Student: What are the two sequences?
The target, an SH3 domain-containing protein from Pseudomonadota: MSAIIKSFLAKYKLTNLAAALVWVVLPLTAQADSGHQAQTNKDAIVRSCPNRLCPVVQTLPKGIKFSWVLAKNGFVNIADSTLWVATTDIK
The starting nanobody: QVQLQESGGGLVQPGGSLRLSCAASGSSYSIIRSGWYRQAPGKQREQVATIYPNGYTKYADSVKGRFTISRDNAKNTVYLQMNSLKPEDTAVYYCNAVYLTNSGWILASWGQGTQVTVSS

A model of the two together, with the target as the first chain:
């Protein structure tokens, strides 16, 4: 039993009056795979693979926010994509 | 916030060609990566082709030389030209976009998928 399921059960009692009947059916389908949230702490180099030698495909300014689930070799995968940023460039 | 609409799938004979289109709609975003994925019944979804804003592209080994990803920025549309189609290319094809919002978030959107069937 994951913390995500417990969080969704607590939300059955929640605030969203218009969706009260709908939330009962959707807890498993609303289990977002958001994982962790991160924010760039500097101008961040974005690469096409999780390695310092991989091609740079983008540079992001400080303050850009995203979610991640996958991490490899000191990099995190941005928004379940082919974009990778070093953990030293995020907080 | 970004909605993606695929089109162009269908039934085609081996050796034939199809062109898939993925039209993006919505406001106040910048695309930072677009791609095509596919999923055959009972298999995991796999990356097929990717295009970045600087024009760099990547392809799965199984489609190199036969498929071409391209982008028309004026129409906010990404294409997948599929030539020399094989039965093994049969799958639901999904487009995906990763984009930056004006509020400073990177988000991803998926299309609903378009069926490609290669059969004699």
């Amino acid at each position: 039993m994951s913390a995500i399921i417990k969080s969704f059960l607590a939300k059955y009692k929640l605030t969203n009056l218009a969706a009260a009947l709908v939330w009962v059916v959707l807890p498993l389908t609303a289990q977002a795979d958001s994982g962790h949230q991160a924010q760039t702490n500097k101008d961040a180099i974005v690469r096409s693979c999780p390695n310092r030698l991989c091609p740079v495909v983008q540079t992001l300014p400080k303050g850009i926010k995203f979610s991640w689930v996958l991490a490899k070799n000191g990099f995190v995968n941005i928004a379940d994509s082919t974009l990778w940023v070093a953990t030293t460039d995020i907080k | 916030q970004v909605q993606l609409q695929e089109s162009g799938g269908g039934l085609v004979q081996p050796g034939g060609s199809l062109r898939l289109s993925c039209a993006a709609s919505g406001s106040s975003y910048s695309i930072i990566r677009s791609g095509w994925y596919r999923q055959a019944p009972g298999k995991q979804r796999e990356q097929v082709a990717t295009i970045y804003p600087n024009g760099y592209t990547k392809y799965a080994d199984s489609v190199k030389g036969r498929f071409t990803i391209s982008r028309d920025n004026a129409k906010n549309t990404v294409y997948l030209q599929m030539n020399s189609l094989k039965p093994e290319d049969t799958a639901v094809y999904y487009c995906n976009a990763v984009y930056l919002t004006n509020s400073g978030w990177i988000l991803a959107s998926w299309g609903q998928g378009t069926q490609v069937t290669v059969s004699s």

And where do they meet?

Tutor: On target strands carrying V57, Q58, L60, I64, K65 and L83, and on neighboring loops. The binder's CDR1 rests against target Q58 and L83, CDR2 reaches V57, T82 and L83, and CDR3 pairs its backbone with K65. Numbering is sequential along each chain, without an antibody scheme. All structures and binding changes here are computed, and none is confirmed by measurement.

Student: What does the first mutation, I to L at position 32 in CDR1, do?

Tutor: It is predicted to boost binding, so this design becomes the incumbent. Both side chains lie against target Q58 and L83. Leucine branches farther from the backbone and may fit better, though the contacts alone don't explain the gain.

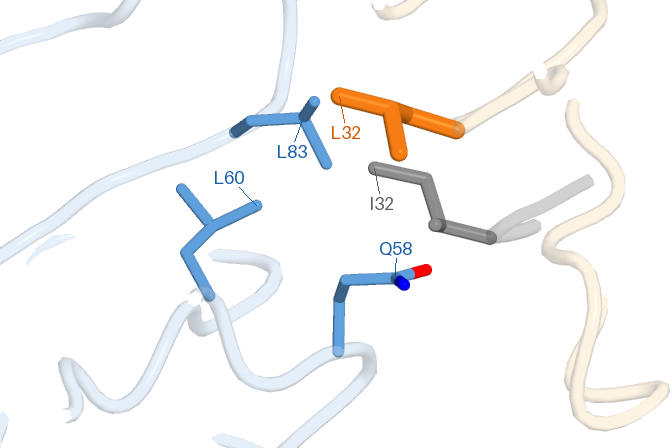
I to L at binder position 32 near target Q58, L60 and L83, with the old side chain gray, the new one orange and target residues blue. These views use one predicted model apiece and draw its polar contacts as dashes; the text goes by what most predictions agree on, which may be fewer bonds.

Student: What about Y to V at position 56 in CDR2?

Tutor: Computed binding holds level, and the incumbent stays. Tyrosine leans on target P55, while the shorter valine makes no lasting contact. That ring contact appears to contribute little.

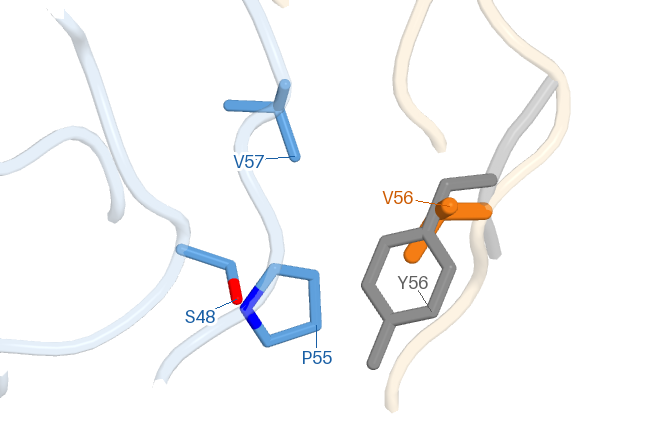
Y to V at binder position 56, with target S48, P55 and V57.

Student: And G to Q at position 104 in CDR3?

Tutor: Predicted binding is about the same, so glycine remains. Glutamine preserves the backbone hydrogen bond with target K65 and adds contact with I64. There is room for a side chain, but no evident reward.

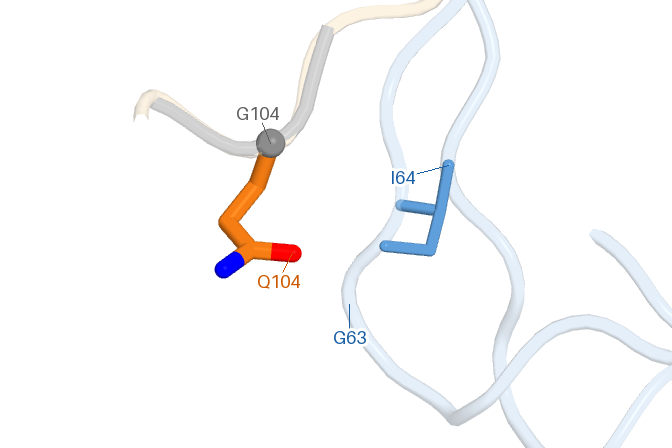
G to Q at binder position 104, with target G63 and I64.

Student: How does K to I at position 58 in CDR2 fare?

Tutor: Computed binding goes up, and I58 joins L32 in the incumbent. Old and new residues only graze target S48, although binder R33 now meets target T82. Removing a charge or stiffening this stretch might help, but the direct contacts offer no explanation.

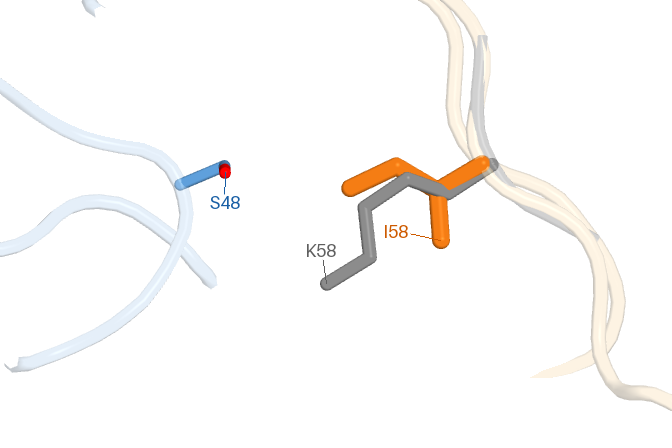
K to I at binder position 58, beside target S48.

Student: What happens with Y to E at position 52 in CDR2?

Tutor: It is predicted to diminish binding sharply, so it is discarded. Tyrosine nestles against target S48, V57 and L83 and hydrogen-bonds to both the side chain and backbone of T82. Glutamate keeps only V57, and the binder repositions. A charged group probably suits this partly hydrophobic patch poorly.

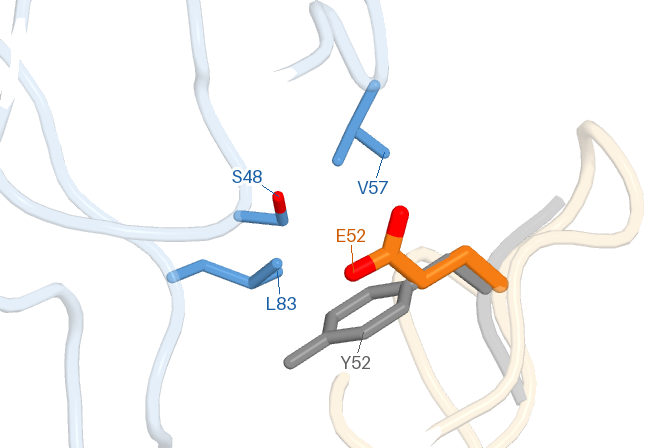
Y to E at binder position 52, with target S48, V57 and L83 and the old binder overlaid on the new pose.

Student: Back in CDR1, what about L to F at position 32?

Tutor: Computed binding goes down, and leucine stays. Phenylalanine still touches target Q58 and L83, but binder R33 loses its packing against target T82, and binder Y52 loses a hydrogen bond there. New contacts with target A79 and D80, including a salt bridge, apparently don't compensate. The bulkier ring may unsettle its neighbors.

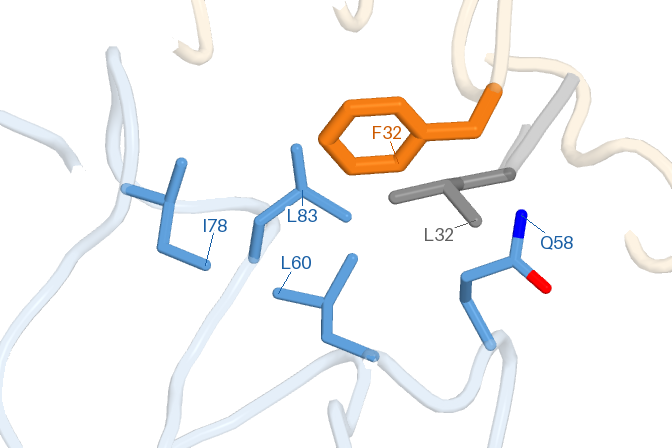
L to F at binder position 32, with target Q58, L60, I78 and L83.

Student: And Y to W at position 52?

Tutor: Computed binding goes down steeply, so tyrosine is retained. Tryptophan covers the same target residues, S48, V57 and L83, but lacks the hydrogen bonds to T82, and binder R33 also slips off that threonine. An aromatic ring alone seems insufficient, with the hydroxyl or the exact size mattering too.

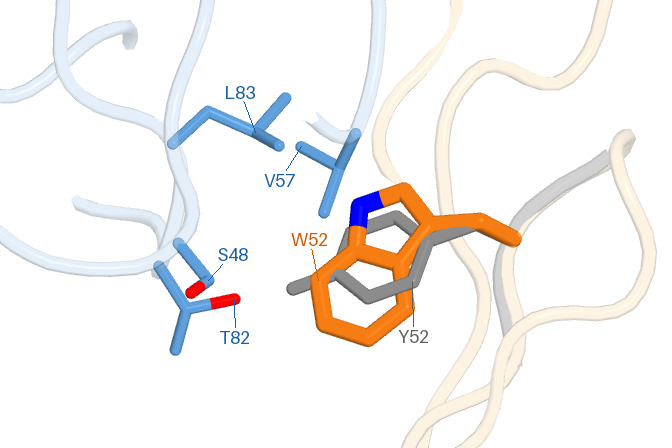
Y to W at binder position 52, with target S48, V57, T82 and L83 and the old binder overlaid on the new pose.

Student: What does Y to M at position 52 give?

Tutor: This mutation is predicted to diminish binding, though less severely, and is not kept. Methionine reaches target V57 and L83 but gives up S48 and the T82 hydrogen bonds. Binder L32 and V98 also lose target L83. A flexible, nonpolar chain seems to do only part of tyrosine's job.

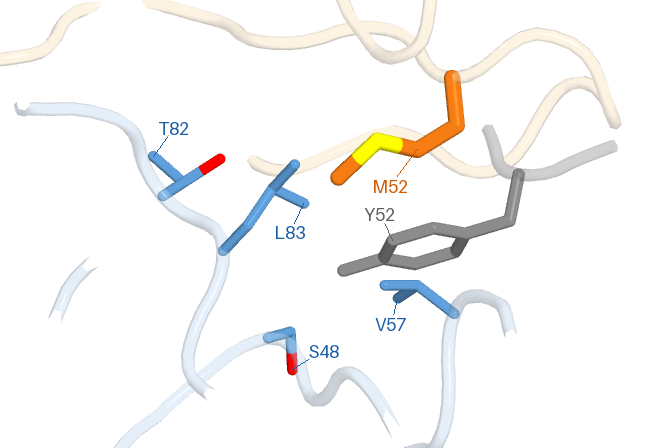
Y to M at binder position 52, with target S48, V57, T82 and L83.

Student: In CDR3, how about W to E at position 105?

Tutor: Computed binding goes down, leaving the incumbent in place. Tryptophan spreads across target Q37, K65 and F66, whereas glutamate merely brushes K65 and forms no salt bridge with it. The cost could come from lost packing, the added charge, or both.

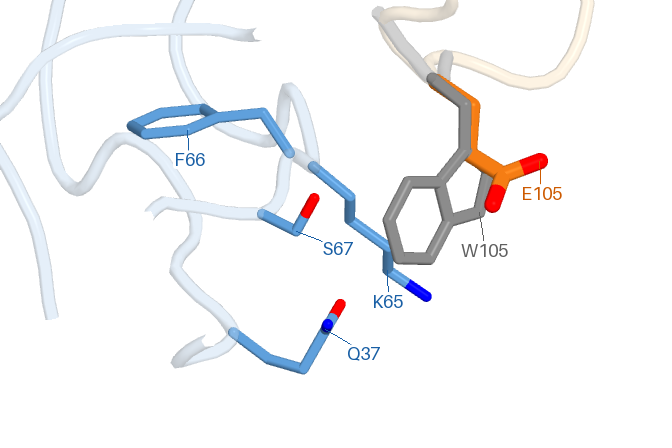
W to E at binder position 105, with target Q37, K65, F66 and S67.

Student: What comes of Y to W at position 56?

Tutor: Predicted binding hardly moves, and tyrosine stays. The larger ring keeps target P55 and extends to V57. Since valine is also neutral here, this position seems tolerant of size.

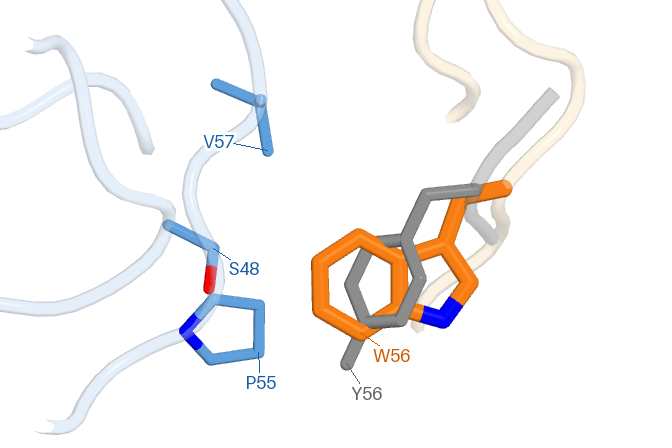
Y to W at binder position 56, with target S48, P55 and V57.

Student: And L to P at position 100 in CDR3?

Tutor: It is predicted to diminish binding greatly and is dropped. Leucine makes a hydrophobic contact with target I64 that proline scarcely reaches. Farther off, binder R33 and Y52 each lose a contact with target T82, while polar contacts appear at D80. Proline restricts the backbone, so it may distort the loop as well.

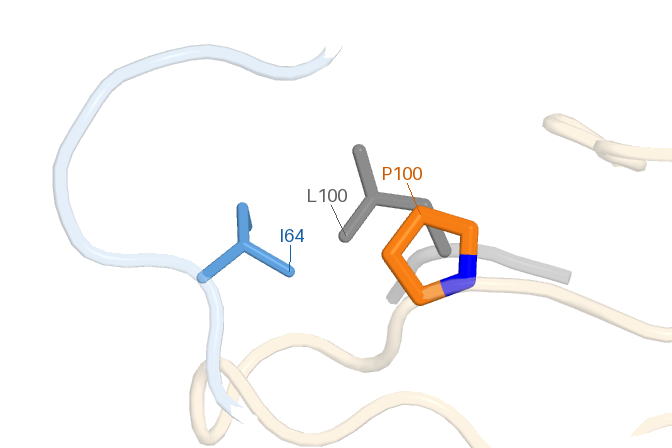
L to P at binder position 100, with target I64 and the old binder overlaid on the new pose.

Student: What about L to Y at position 32?

Tutor: Computed binding goes down by a wide margin, so leucine remains. Tyrosine keeps target Q58 but trades L83 for L60. The binder sits differently, and its R33 loses hold of target T82. Together with phenylalanine, this suggests that aromatic rings are too bulky here.

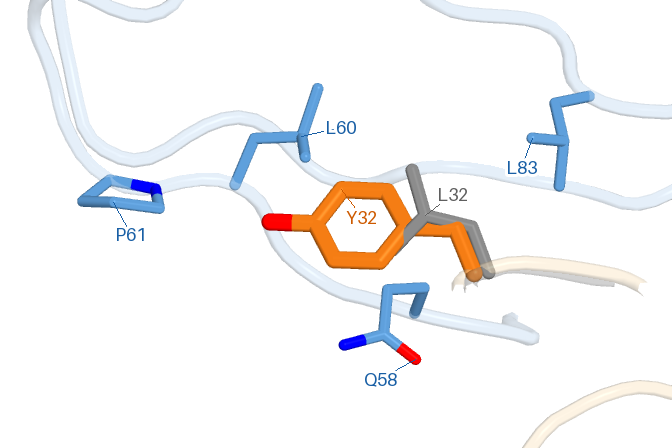
L to Y at binder position 32, with target Q58, L60, P61 and L83.

Student: How does Y to K at position 52 turn out?

Tutor: Lysine is predicted to diminish binding heavily and is rejected. Tyrosine's packing and T82 bonds give way to a hydrogen bond with the backbone of target V57. The binder moves, pulling its L32 off target Q58 and L83. Every replacement here forfeits this position's bonds to T82, which points to their importance.

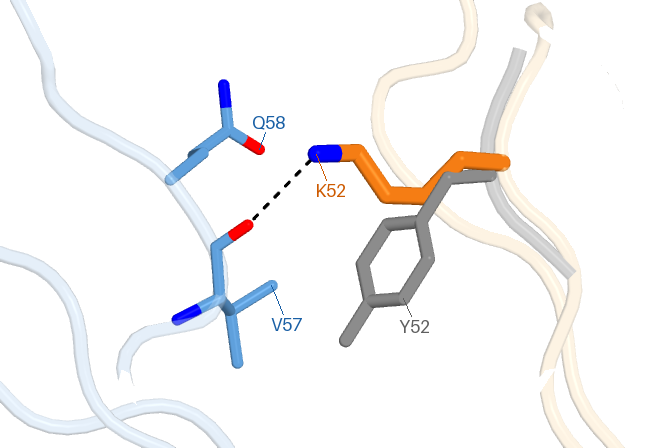
Y to K at binder position 52, with target V57 and Q58 and the old binder overlaid on the new pose.

Student: What does R to E at position 33 in CDR1 do?

Tutor: It is predicted to boost binding, and E33 enters the incumbent alongside L32 and I58. Arginine touches target T82 and L83 and hydrogen-bonds to T82. Glutamate leaves L83 but bonds to both the side chain and backbone of T82. As the binder resettles, its T50 meets that threonine, its Y52 gives up the bond to the threonine's backbone, and its V98 leaves target L83. A shorter side chain may fit this loop more comfortably.

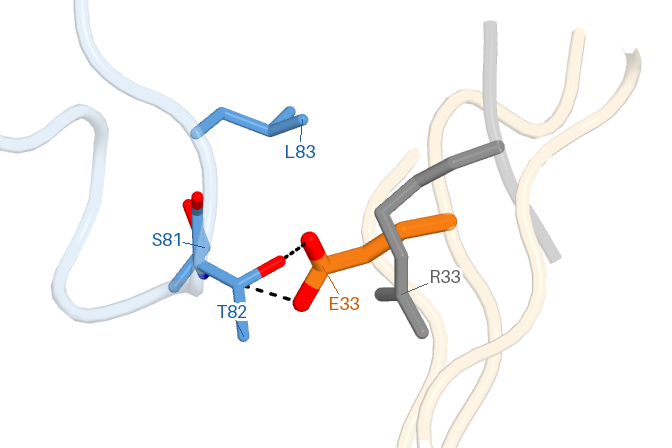
R to E at binder position 33, with target S81, T82 and L83.

Student: And N to V at position 54 in CDR2?

Tutor: Computed binding is essentially unchanged, so asparagine stays. It only skims target V56 and V57, while valine settles against V57 as the binder adjusts. The added hydrophobic contact brings no apparent net gain.

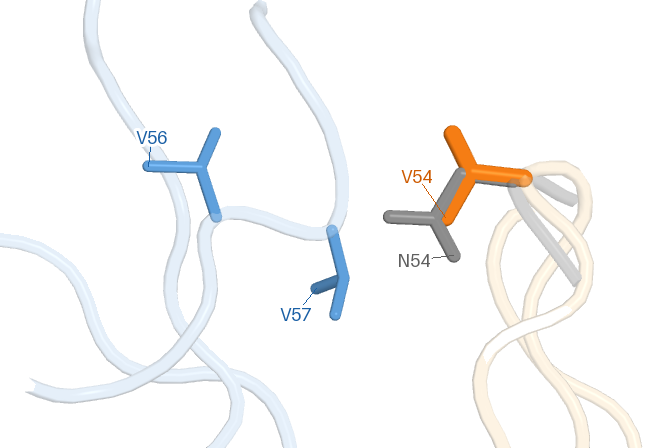
N to V at binder position 54, with target V56 and V57 and the old binder overlaid on the new pose.

Student: What about W to M at position 105?

Tutor: Predicted binding stays about level, and tryptophan is kept. Methionine abandons target Q37 and F66 and just grazes K65, with some movement of the binder. Glutamate loses the same packing, so its penalty may owe more to charge, although the two are compared with different incumbents.

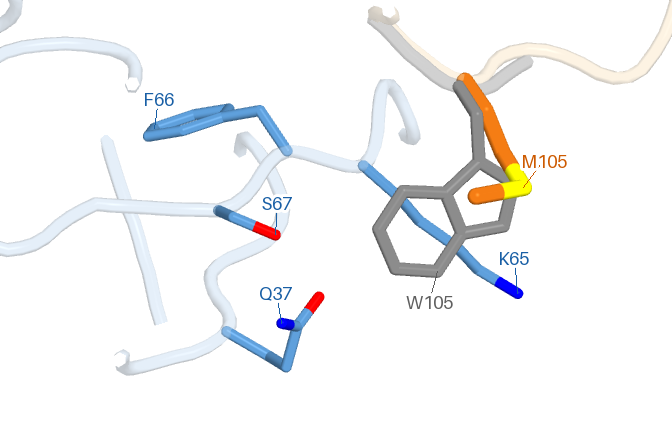
W to M at binder position 105, with target Q37, K65, F66 and S67.

Student: How does G to N at position 104 compare?

Tutor: It leaves computed binding much as it is, so glycine remains. Like glutamine, asparagine adds contact with target I64 and keeps the backbone bond to K65. The main chain probably does the work here.

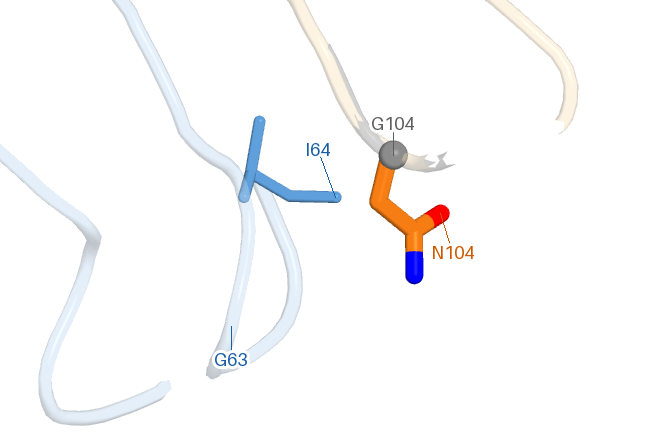
G to N at binder position 104, with target G63 and I64.

Student: And E to T at position 33?

Tutor: No clear change in binding is predicted, and glutamate stays. Threonine exchanges the bonds to target T82 for contact with L83. The binder reorients, its Y52 regains the T82 backbone, and its R45 forms a salt bridge with target D80. Negative charge therefore seems optional, and glutamate's advantage may come largely from replacing arginine.

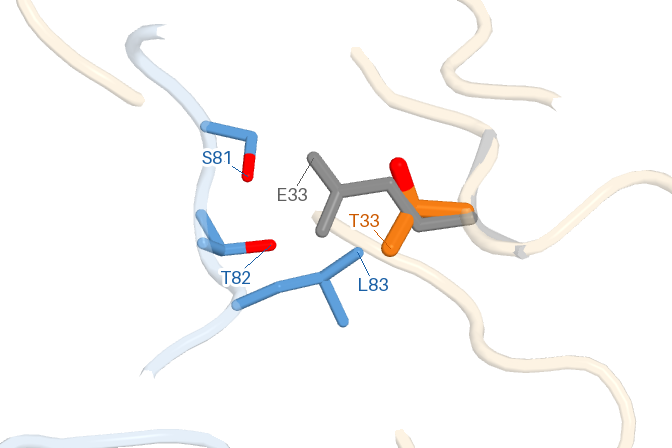
E to T at binder position 33, with target S81, T82 and L83.

Student: Which design is best overall?

Tutor: The incumbent carrying L32, E33 and I58. Its predicted binding is far stronger than the starting design's, and its interface is modelled with confidence.
Its sequence: QVQLQESGGGLVQPGGSLRLSCAASGSSYSILESGWYRQAPGKQREQVATIYPNGYTIYADSVKGRFTISRDNAKNTVYLQMNSLKPEDTAVYYCNAVYLTNSGWILASWGQGTQVTVSS

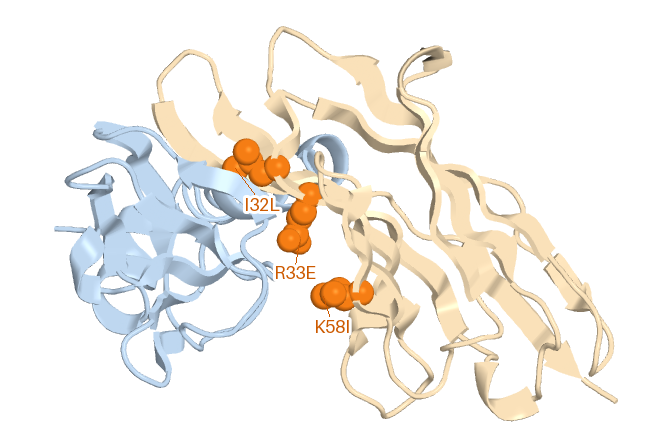
The whole final complex, with the target pale blue, the binder pale orange and side chains that differ from the start as orange spheres.

Student: So what does this target want from a binder?

Tutor: The predictions favor hydrophobic packing around target L83 and I64, with hydrogen bonds to T82. Binder position 52 is the most demanding, preferring tyrosine, which offers both a ring and a hydroxyl. Position 32 favors leucine against target Q58, L60 and L83. Glutamate or threonine suits position 33, and isoleucine suits 58, where it ends up against target T82.

In CDR3, the models favor keeping L100 against target I64. Binder G104 and I106 pair their backbones with target K65, and I106 also fills a hydrophobic patch, though it is never varied. Position 105 accepts tryptophan or methionine, while 54, 56 and 104 tolerate the substitutions tried.

The predictions argue against aromatic rings at binder position 32, replacing Y52, proline at 100 and glutamate at 105. Extra contacts at the tolerant positions bring no predicted benefit.